User: Which surface does my 93-residue minibinder cover on its target, the antibiotic biosynthesis monooxygenase from Kouleothrix sp.?

Target: MIALTVSIEVLPEHIDAFIAATLANAHGARSEPGNLRFDVLRAEDNPQHFTLYEVYASAEALAAHRETPHYQRWLADVTPWMARPRTRVISQLLFFGDAAIH

Starting binder: MKLRFKENPFFMSIEFEYEDEKGNRFEVTVMVEPLEDNGEPEFEPFASIKPLSGGEVTREEYKKVKKENKPEIKELAEYLKKAFEERLRRLRQ

The predicted pose of the binder on its target:
């Protein structure tokens, strides 16, 4: 399993559109057999800053995600709305918190 | 085919419209943008497809539009990759 942490700064006039596009991508991602998590976070102290936290079963599952119509549409739509290029940290998942665990 | 060019320091894209034999219209966007994975910059062109009627493209539409426009997408992607690489070289001088 691998995890992605994506940091995005969004131009203020595009925040609402960015949220809508990103939630659409999140729903598409959750329909992929290899996606195990897709969280969209907005920083409380910097409302222009967003974090995407994604978990994939494998590197092949991540590569498959990048070939989907919903990912490619998201990327084309939101890239002009970013204040700077987004960054990603790709990590090995050492512990997977499961909300179903009591 | 009408081409629209868009750019800023962080991306380059070319958009065109495609109409299939049934009259369904799509916007095809070919884009190059920088991506940093663990601090390693890279950029590979990609194409996205959006129905001009609104909503989401279906899997069938996605495959069809990509197939029907494969030579154009490849040519534009190669052009954009070269243009973006040249921009980066000039900025480093």
């Amino acid at each position: 399993m691998i995890a992605l942490t994506v940091s995005i700064e969004v131009l203020p006039e595009h925040i609402d559109a960015f949220i809508a596009a990103t939630l659409a991508n999140a729903h598409g991602a959750r329909s992929e057999p290899g996606n195990l998590r897709f969280d969209v976070l907005r920083a409380e102290d910097n409302p222009q800053h967003f974090t995407l936290y994604e978990v994939y079963a494998s590197a092949e599952a991540l590569a498959a995600h990048r070939e989907t119509p919903h990912y490619q549409r998201w990327l084309a739509d939101v890239t002009p709305w970013m204040a700077r290029p987004r960054t990603r940290v790709i990590s090995q998942l050492l512990f997977f918190g499961d909300a179903a665990i009591h | 085919m009408k081409l629209r060019f868009k750019e800023n320091p962080f991306f380059m894209s070319i958009e065109f419209e495609y109409e299939d034999e049934k009259g369904n219209r799509f916007e095809v966007t070919v884009m190059v943008e920088p991506l940093e994975d663990n601090g390693e910059p890279e950029f590979e062109p990609f194409a996205s497809i959006k129905p001009l009627s609104g909503g989401e493209v279906t899997r069938e539409e996605y495959k069809k539009v990509k197939k029907e426009n494969k030579p154009e997408i490849k040519e534009l992607a190669e052009y954009l990759k070269k243009a973006f690489e040249e921009r980066l070289r000039r900025l480093r001088q």

Reply: It covers a helix, a strand and the loop between them. The target helix presents Q72, R73, L75, A76, D77, T79 and P80, largely to the binder's strands. The target loop carries R84, P85 and R86, and leads into the strand, where R88 pairs with the binder's backbone. Every structure and binding outcome here is computed rather than measured.

User: Explain what the binder mutation F11Y does to binding.

Reply: It is predicted to enhance binding. On the binder's second strand, either ring rests against target T79 and P80. Tyrosine adds a hydroxyl, but its partners are the same, so the contacts do not explain the gain. F11Y is carried forward.

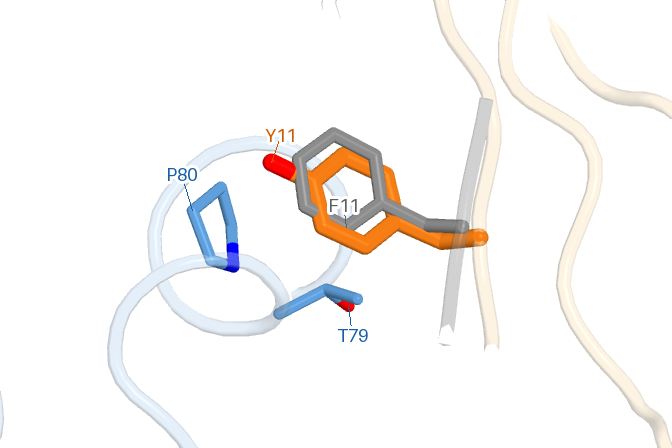
F11Y beside target T79 and P80, with the old side chain gray, the new one orange and target residues blue. Throughout, dashed lines are the polar contacts of just the one model drawn; the description keeps to bonds found in a majority of the models.

User: Does F10Q/Y11P cost us anything against the best design so far?

Reply: Yes, much of the predicted binding is lost, and the binder has no reliable placement. Beforehand, binder F10 lies against target M82, R84 and P85, and Y11 against T79 and P80. Both rings disappear, and proline may distort the strand, but the two effects cannot be separated. Neither mutation is kept.

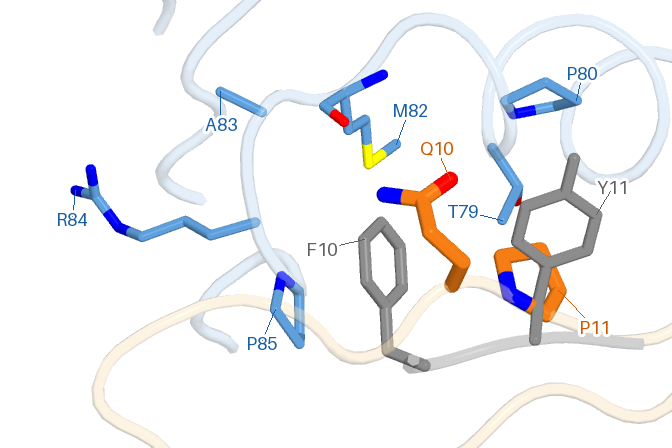
F10Q/Y11P laid onto the earlier design's pose, near target T79, P80 and M82 to P85.

User: Does F10N/L35V favour binding or disfavour it?

Reply: Neither, the prediction suggests. Binder N10 trades the ring's packing for a hydrogen bond to the backbone of target A83. On the third strand, V35 keeps leucine's contact with target R88 and adds R86. Gains and losses elsewhere may balance out. The best design so far still carries only F11Y.

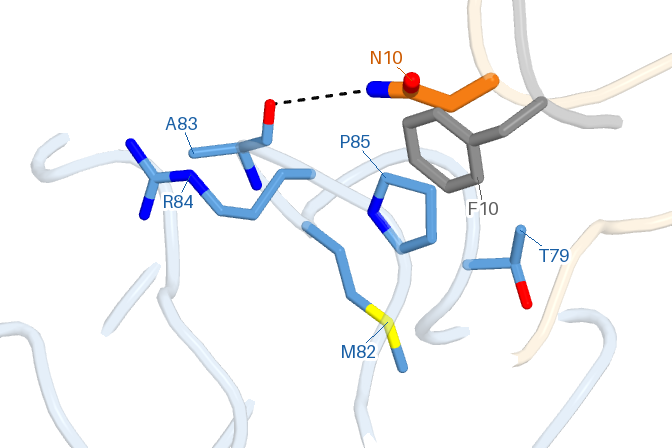
F10N with target T79 and M82 to P85.

User: In short, what is the expected effect of S48R?

Reply: It is expected to diminish binding greatly, with no dependable bound arrangement. The small serine on the binder's fifth strand sits against target Q72. Arginine may be too long for that space, and could bring positive charge near target R73. S48 stays.

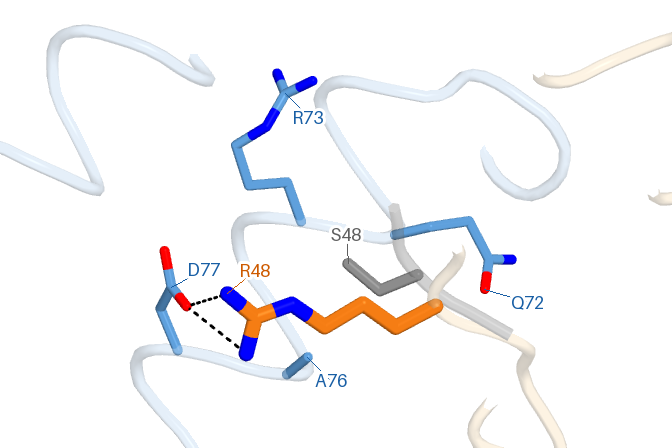
S48R with target Q72, R73, A76 and D77.

User: Does M31I/E33I weaken or strengthen the association?

Reply: It weakens it sharply in the prediction, leaving the binder's position uncertain. On the binder's third strand, M31 originally touches target A76 and T79, while E33 meets L75 and forms a salt bridge with R86. Isoleucine offers neither methionine's flexible reach nor glutamate's charge. Either loss could be responsible, and the design is dropped.

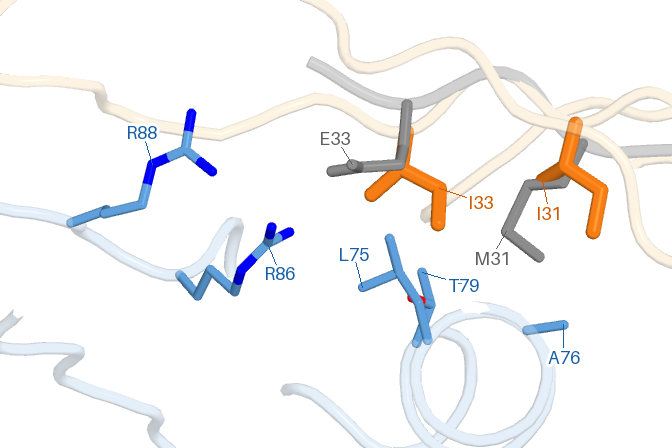
M31I/E33I with target L75, A76, T79, R86 and R88.

User: Explain what F10L/Y62F does to binding.

Reply: It leaves predicted binding about unchanged. Binder L10 covers target M82, R84 and P85 as phenylalanine does. On the binder's first helix, removing the Y62 hydroxyl loses hydrogen bonds to target Q72 and the E67 backbone, while F62 keeps P69 and adds T68. Nonpolar contact may compensate. Neither mutation is adopted.

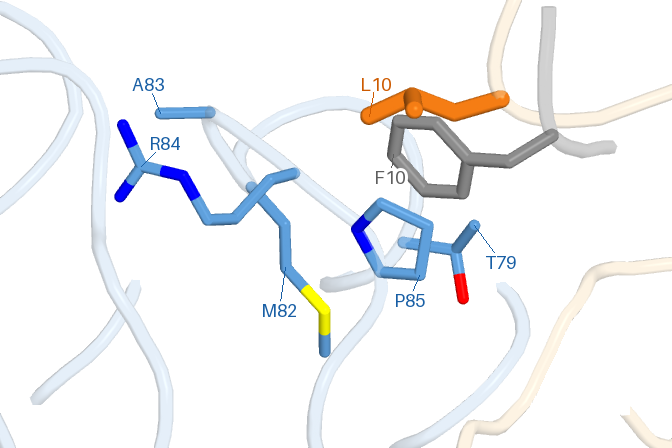
F10L with target T79 and M82 to P85.

User: Does K50E cost us any binding?

Reply: Yes, the predicted loss is large, and no trustworthy complex emerges. K50, on the binder's fifth strand, lies along target R73 and forms a salt bridge with D77. Glutamate probably turns that attraction to D77 into repulsion, which the neighbouring arginine does not seem to offset. K50 stays.

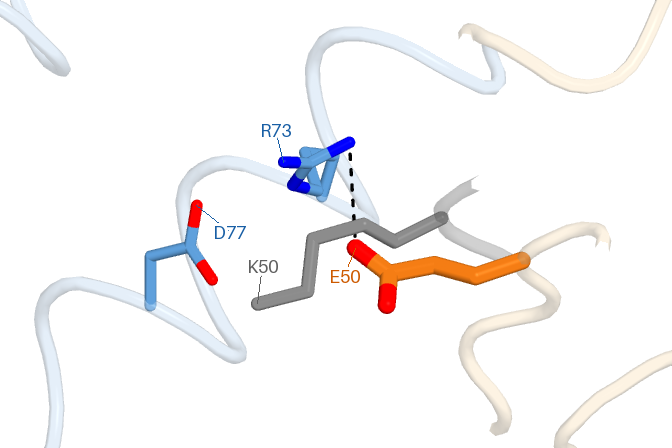
K50E with target R73 and D77.

User: Does P9V/E36I favour binding or disfavour it?

Reply: It favours it, as modelled. Binder loop position 9 has no persistent target contact with either side chain. On the third strand, E36 has a backbone hydrogen bond to target R88, whereas I36 pairs with the backbones of R86 and R88 and touches P85 and T87. Branched isoleucine suits strands and may steady this pairing, although P9V could contribute and other contacts also shift. Both join F11Y in the best design so far.

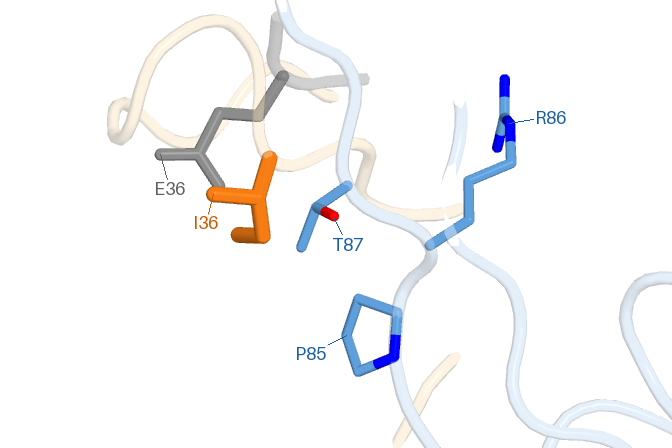
E36I near target P85, R86 and T87, with the old binder laid onto the new pose.

User: Briefly, what effect should I expect from P34L?

Reply: It is expected to enhance binding. Proline and leucine both touch target P85, and binder I36 now gives up its own contact there. Leucine may fit P85 more snugly, or replacing proline may let the third strand take a more regular shape. P34L is carried forward.

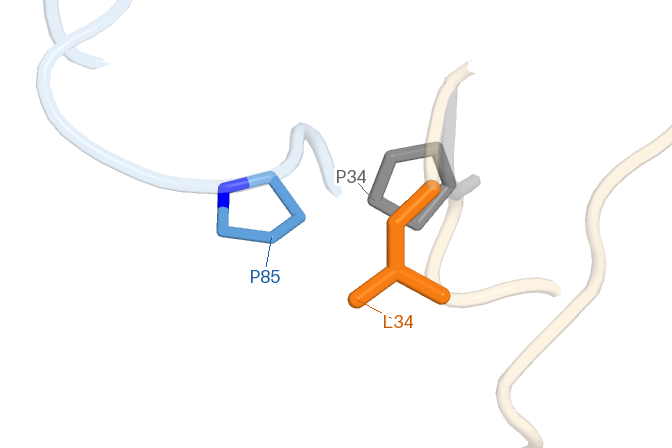
P34L with target P85.

User: Does the F10A/M31T design weaken or strengthen the association?

Reply: It weakens the modelled association. Binder A10 only grazes the target loop where F10 covers R84 and P85. T31 just brushes target T79, whereas M31 reaches both A76 and T79. Binder F46 and S48 also lose contact with target Q72. The shorter side chains probably leave the interface underfilled, though neither is tested alone. Both are discarded.

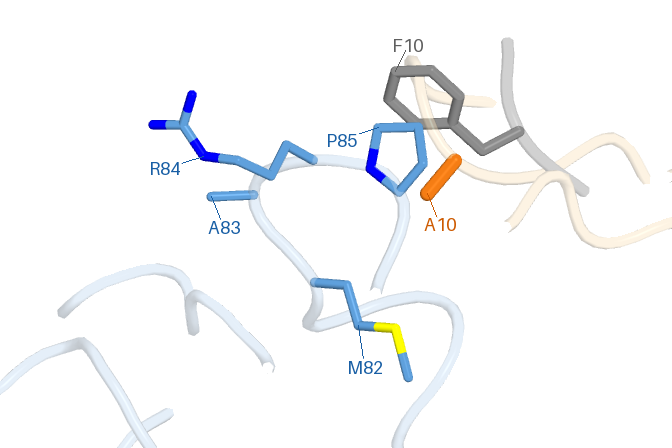
F10A with target M82, A83, R84 and P85.

User: Explain what Y62Q does to binding.

Reply: Computed binding is essentially unchanged. Like tyrosine, glutamine touches target P69 and hydrogen bonds to the E67 backbone, though the bond to Q72 goes. An aromatic ring therefore seems dispensable at this helix position. With no clear gain, Y62 remains.

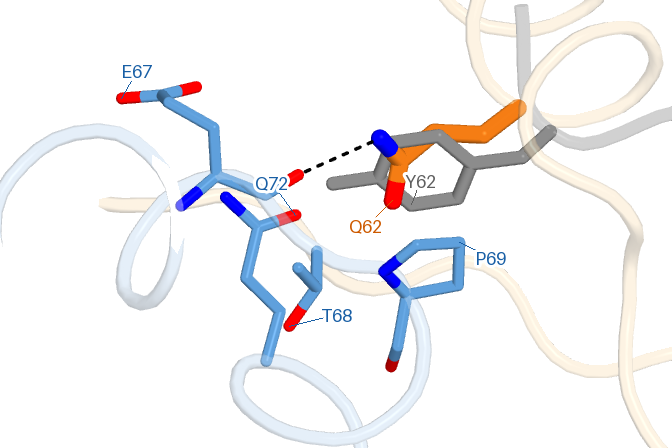
Y62Q with target E67, T68, P69 and Q72.

User: Does L35V/E40K cost us anything?

Reply: No cost is predicted; binding holds. Binder V35 meets target R86 and R88 just as leucine does, so the smaller nonpolar group seems sufficient. Position 40, on the fourth strand, has no lasting target contact with either charge. The best design so far stays as it is.

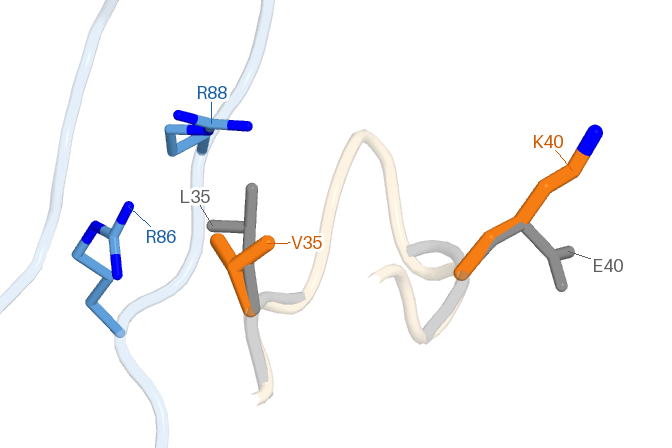
L35V/E40K with target R86 and R88.

User: Does I36V favour binding or disfavour it?

Reply: Neither, it seems from the prediction. Valine preserves the backbone pairing with target R86 and R88 and the contact with T87. Both side chains are branched and suit a strand, so isoleucine's extra carbon appears to add little. I36 is retained.

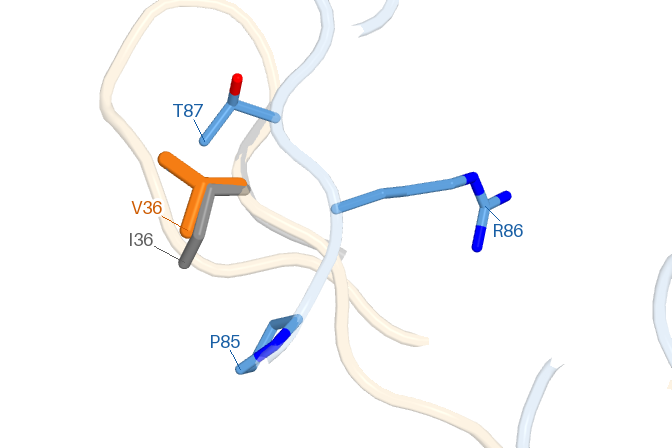
I36V with target P85, R86 and T87.

User: For my report, what is the expected effect of L34F/I36V?

Reply: It is expected to diminish binding. Binder F34 still touches target P85 and V36 keeps the strand pairing, but binder E33 loses target T79. Since I36V alone is neutral, L34F is the likely cause, perhaps because a rigid ring fits less well than leucine. The design is set aside.

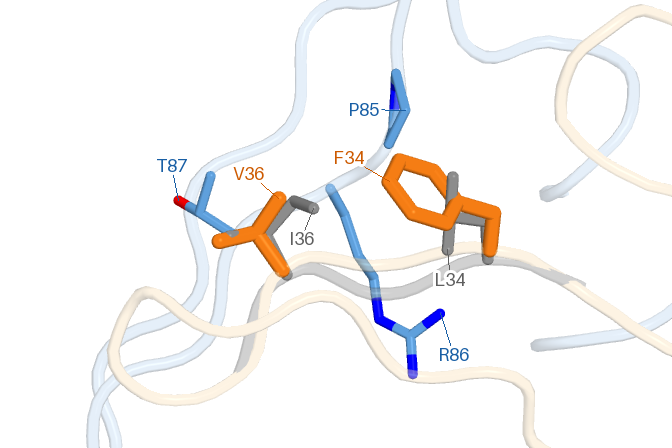
L34F/I36V with target P85, R86 and T87.

User: Does L34Y weaken or strengthen the association?

Reply: It weakens it, by prediction. Tyrosine keeps the contact with target P85, and binder F10 gains T79 and M82, yet E33 again loses T79. Both aromatic replacements share that loss, suggesting that a bulky ring nudges the neighbouring part of the strand. L34 stays.

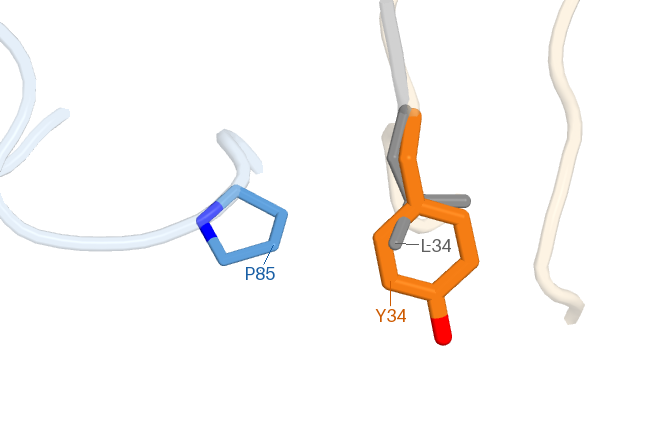
L34Y with target P85.

User: Explain what I36V/D37K does to binding.

Reply: It is predicted to impair binding severely. V36 retains its contacts, but the salt bridge from binder D37 to target R88 gives way to a lysine close to that positive arginine. New salt bridges from binder E44 to target R66 and R88 do not rescue it. With I36V neutral alone, the charge reversal is the probable cause. Neither is kept.

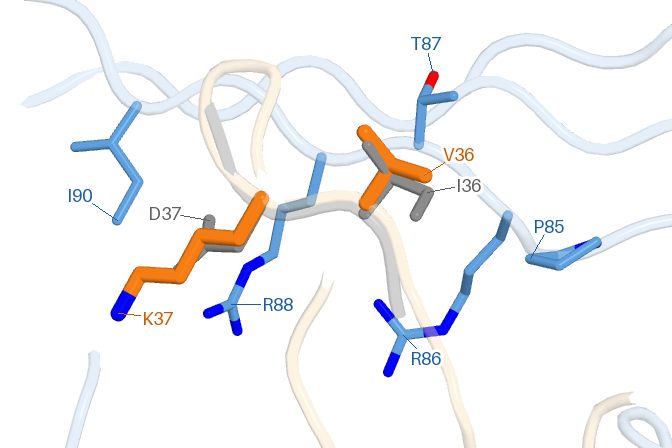
I36V/D37K with target P85 to R88 and I90.

User: Does E33R/F46H cost us binding?

Reply: Yes, a great deal in the prediction, with no convincing docked position. The mutations remove binder E33, which touches target L75 and T79 and pairs with R86, and fifth-strand F46, which covers Q72, L75 and A76. Charge repulsion and a smaller, more polar ring could each hurt. The design is not kept.

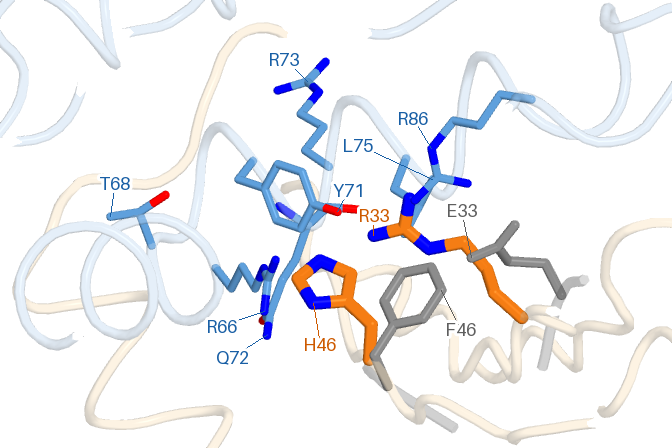
E33R/F46H laid onto the earlier design's pose, near target residues including Q72, L75 and R86.

User: Does E33R alone favour binding or disfavour it?

Reply: It disfavours predicted binding, though less than the double mutation. Arginine still lies against target L75 and T79, but puts a like charge beside R86 in place of the salt bridge. That probably explains the decline, and the comparison suggests that F46H adds harm in the pair. E33 stays.

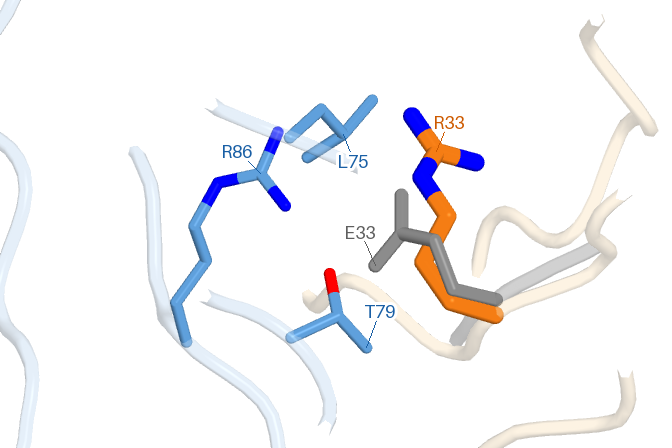
E33R with target L75, T79 and R86.

User: Which design is best overall?

Reply: The one carrying P9V/F11Y/P34L/E36I. Its predicted binding is far better than the starting binder's, and its interface is modelled with confidence.

Final binder: MKLRFKENVFYMSIEFEYEDEKGNRFEVTVMVELLIDNGEPEFEPFASIKPLSGGEVTREEYKKVKKENKPEIKELAEYLKKAFEERLRRLRQ

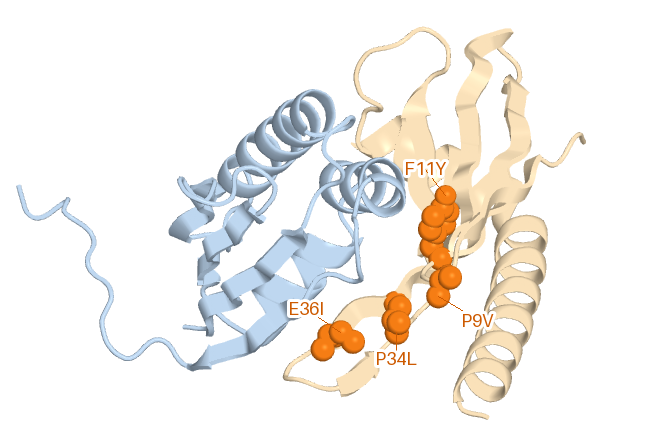
The whole final complex, with the target pale blue, the binder pale orange and side chains that differ from the start as orange spheres.

User: What does this target want from a binder?

Reply: The predictions favour complementary charges: acidic binder residues at 33 and 37 facing target R86 and R88, and lysine at 50 facing D77. They also favour backbone pairing with the target through binder 36 and 38, with isoleucine or valine at 36, and leucine at 34 against target P85.

Over the target helix, they favour tyrosine at binder 11 and a small residue such as serine at 48. M31 and F46 appear to supply useful nonpolar contact, though that evidence comes from paired mutations. Binder 62 accepts glutamine, and paired designs tolerate phenylalanine there, leucine or asparagine at 10, and valine at 35.

The predictions disfavour charge reversal at 33, 37 or 50, aromatic rings at 34 and arginine at 48, along with the combinations F10Q/Y11P, F10A/M31T, M31I/E33I and E33R/F46H.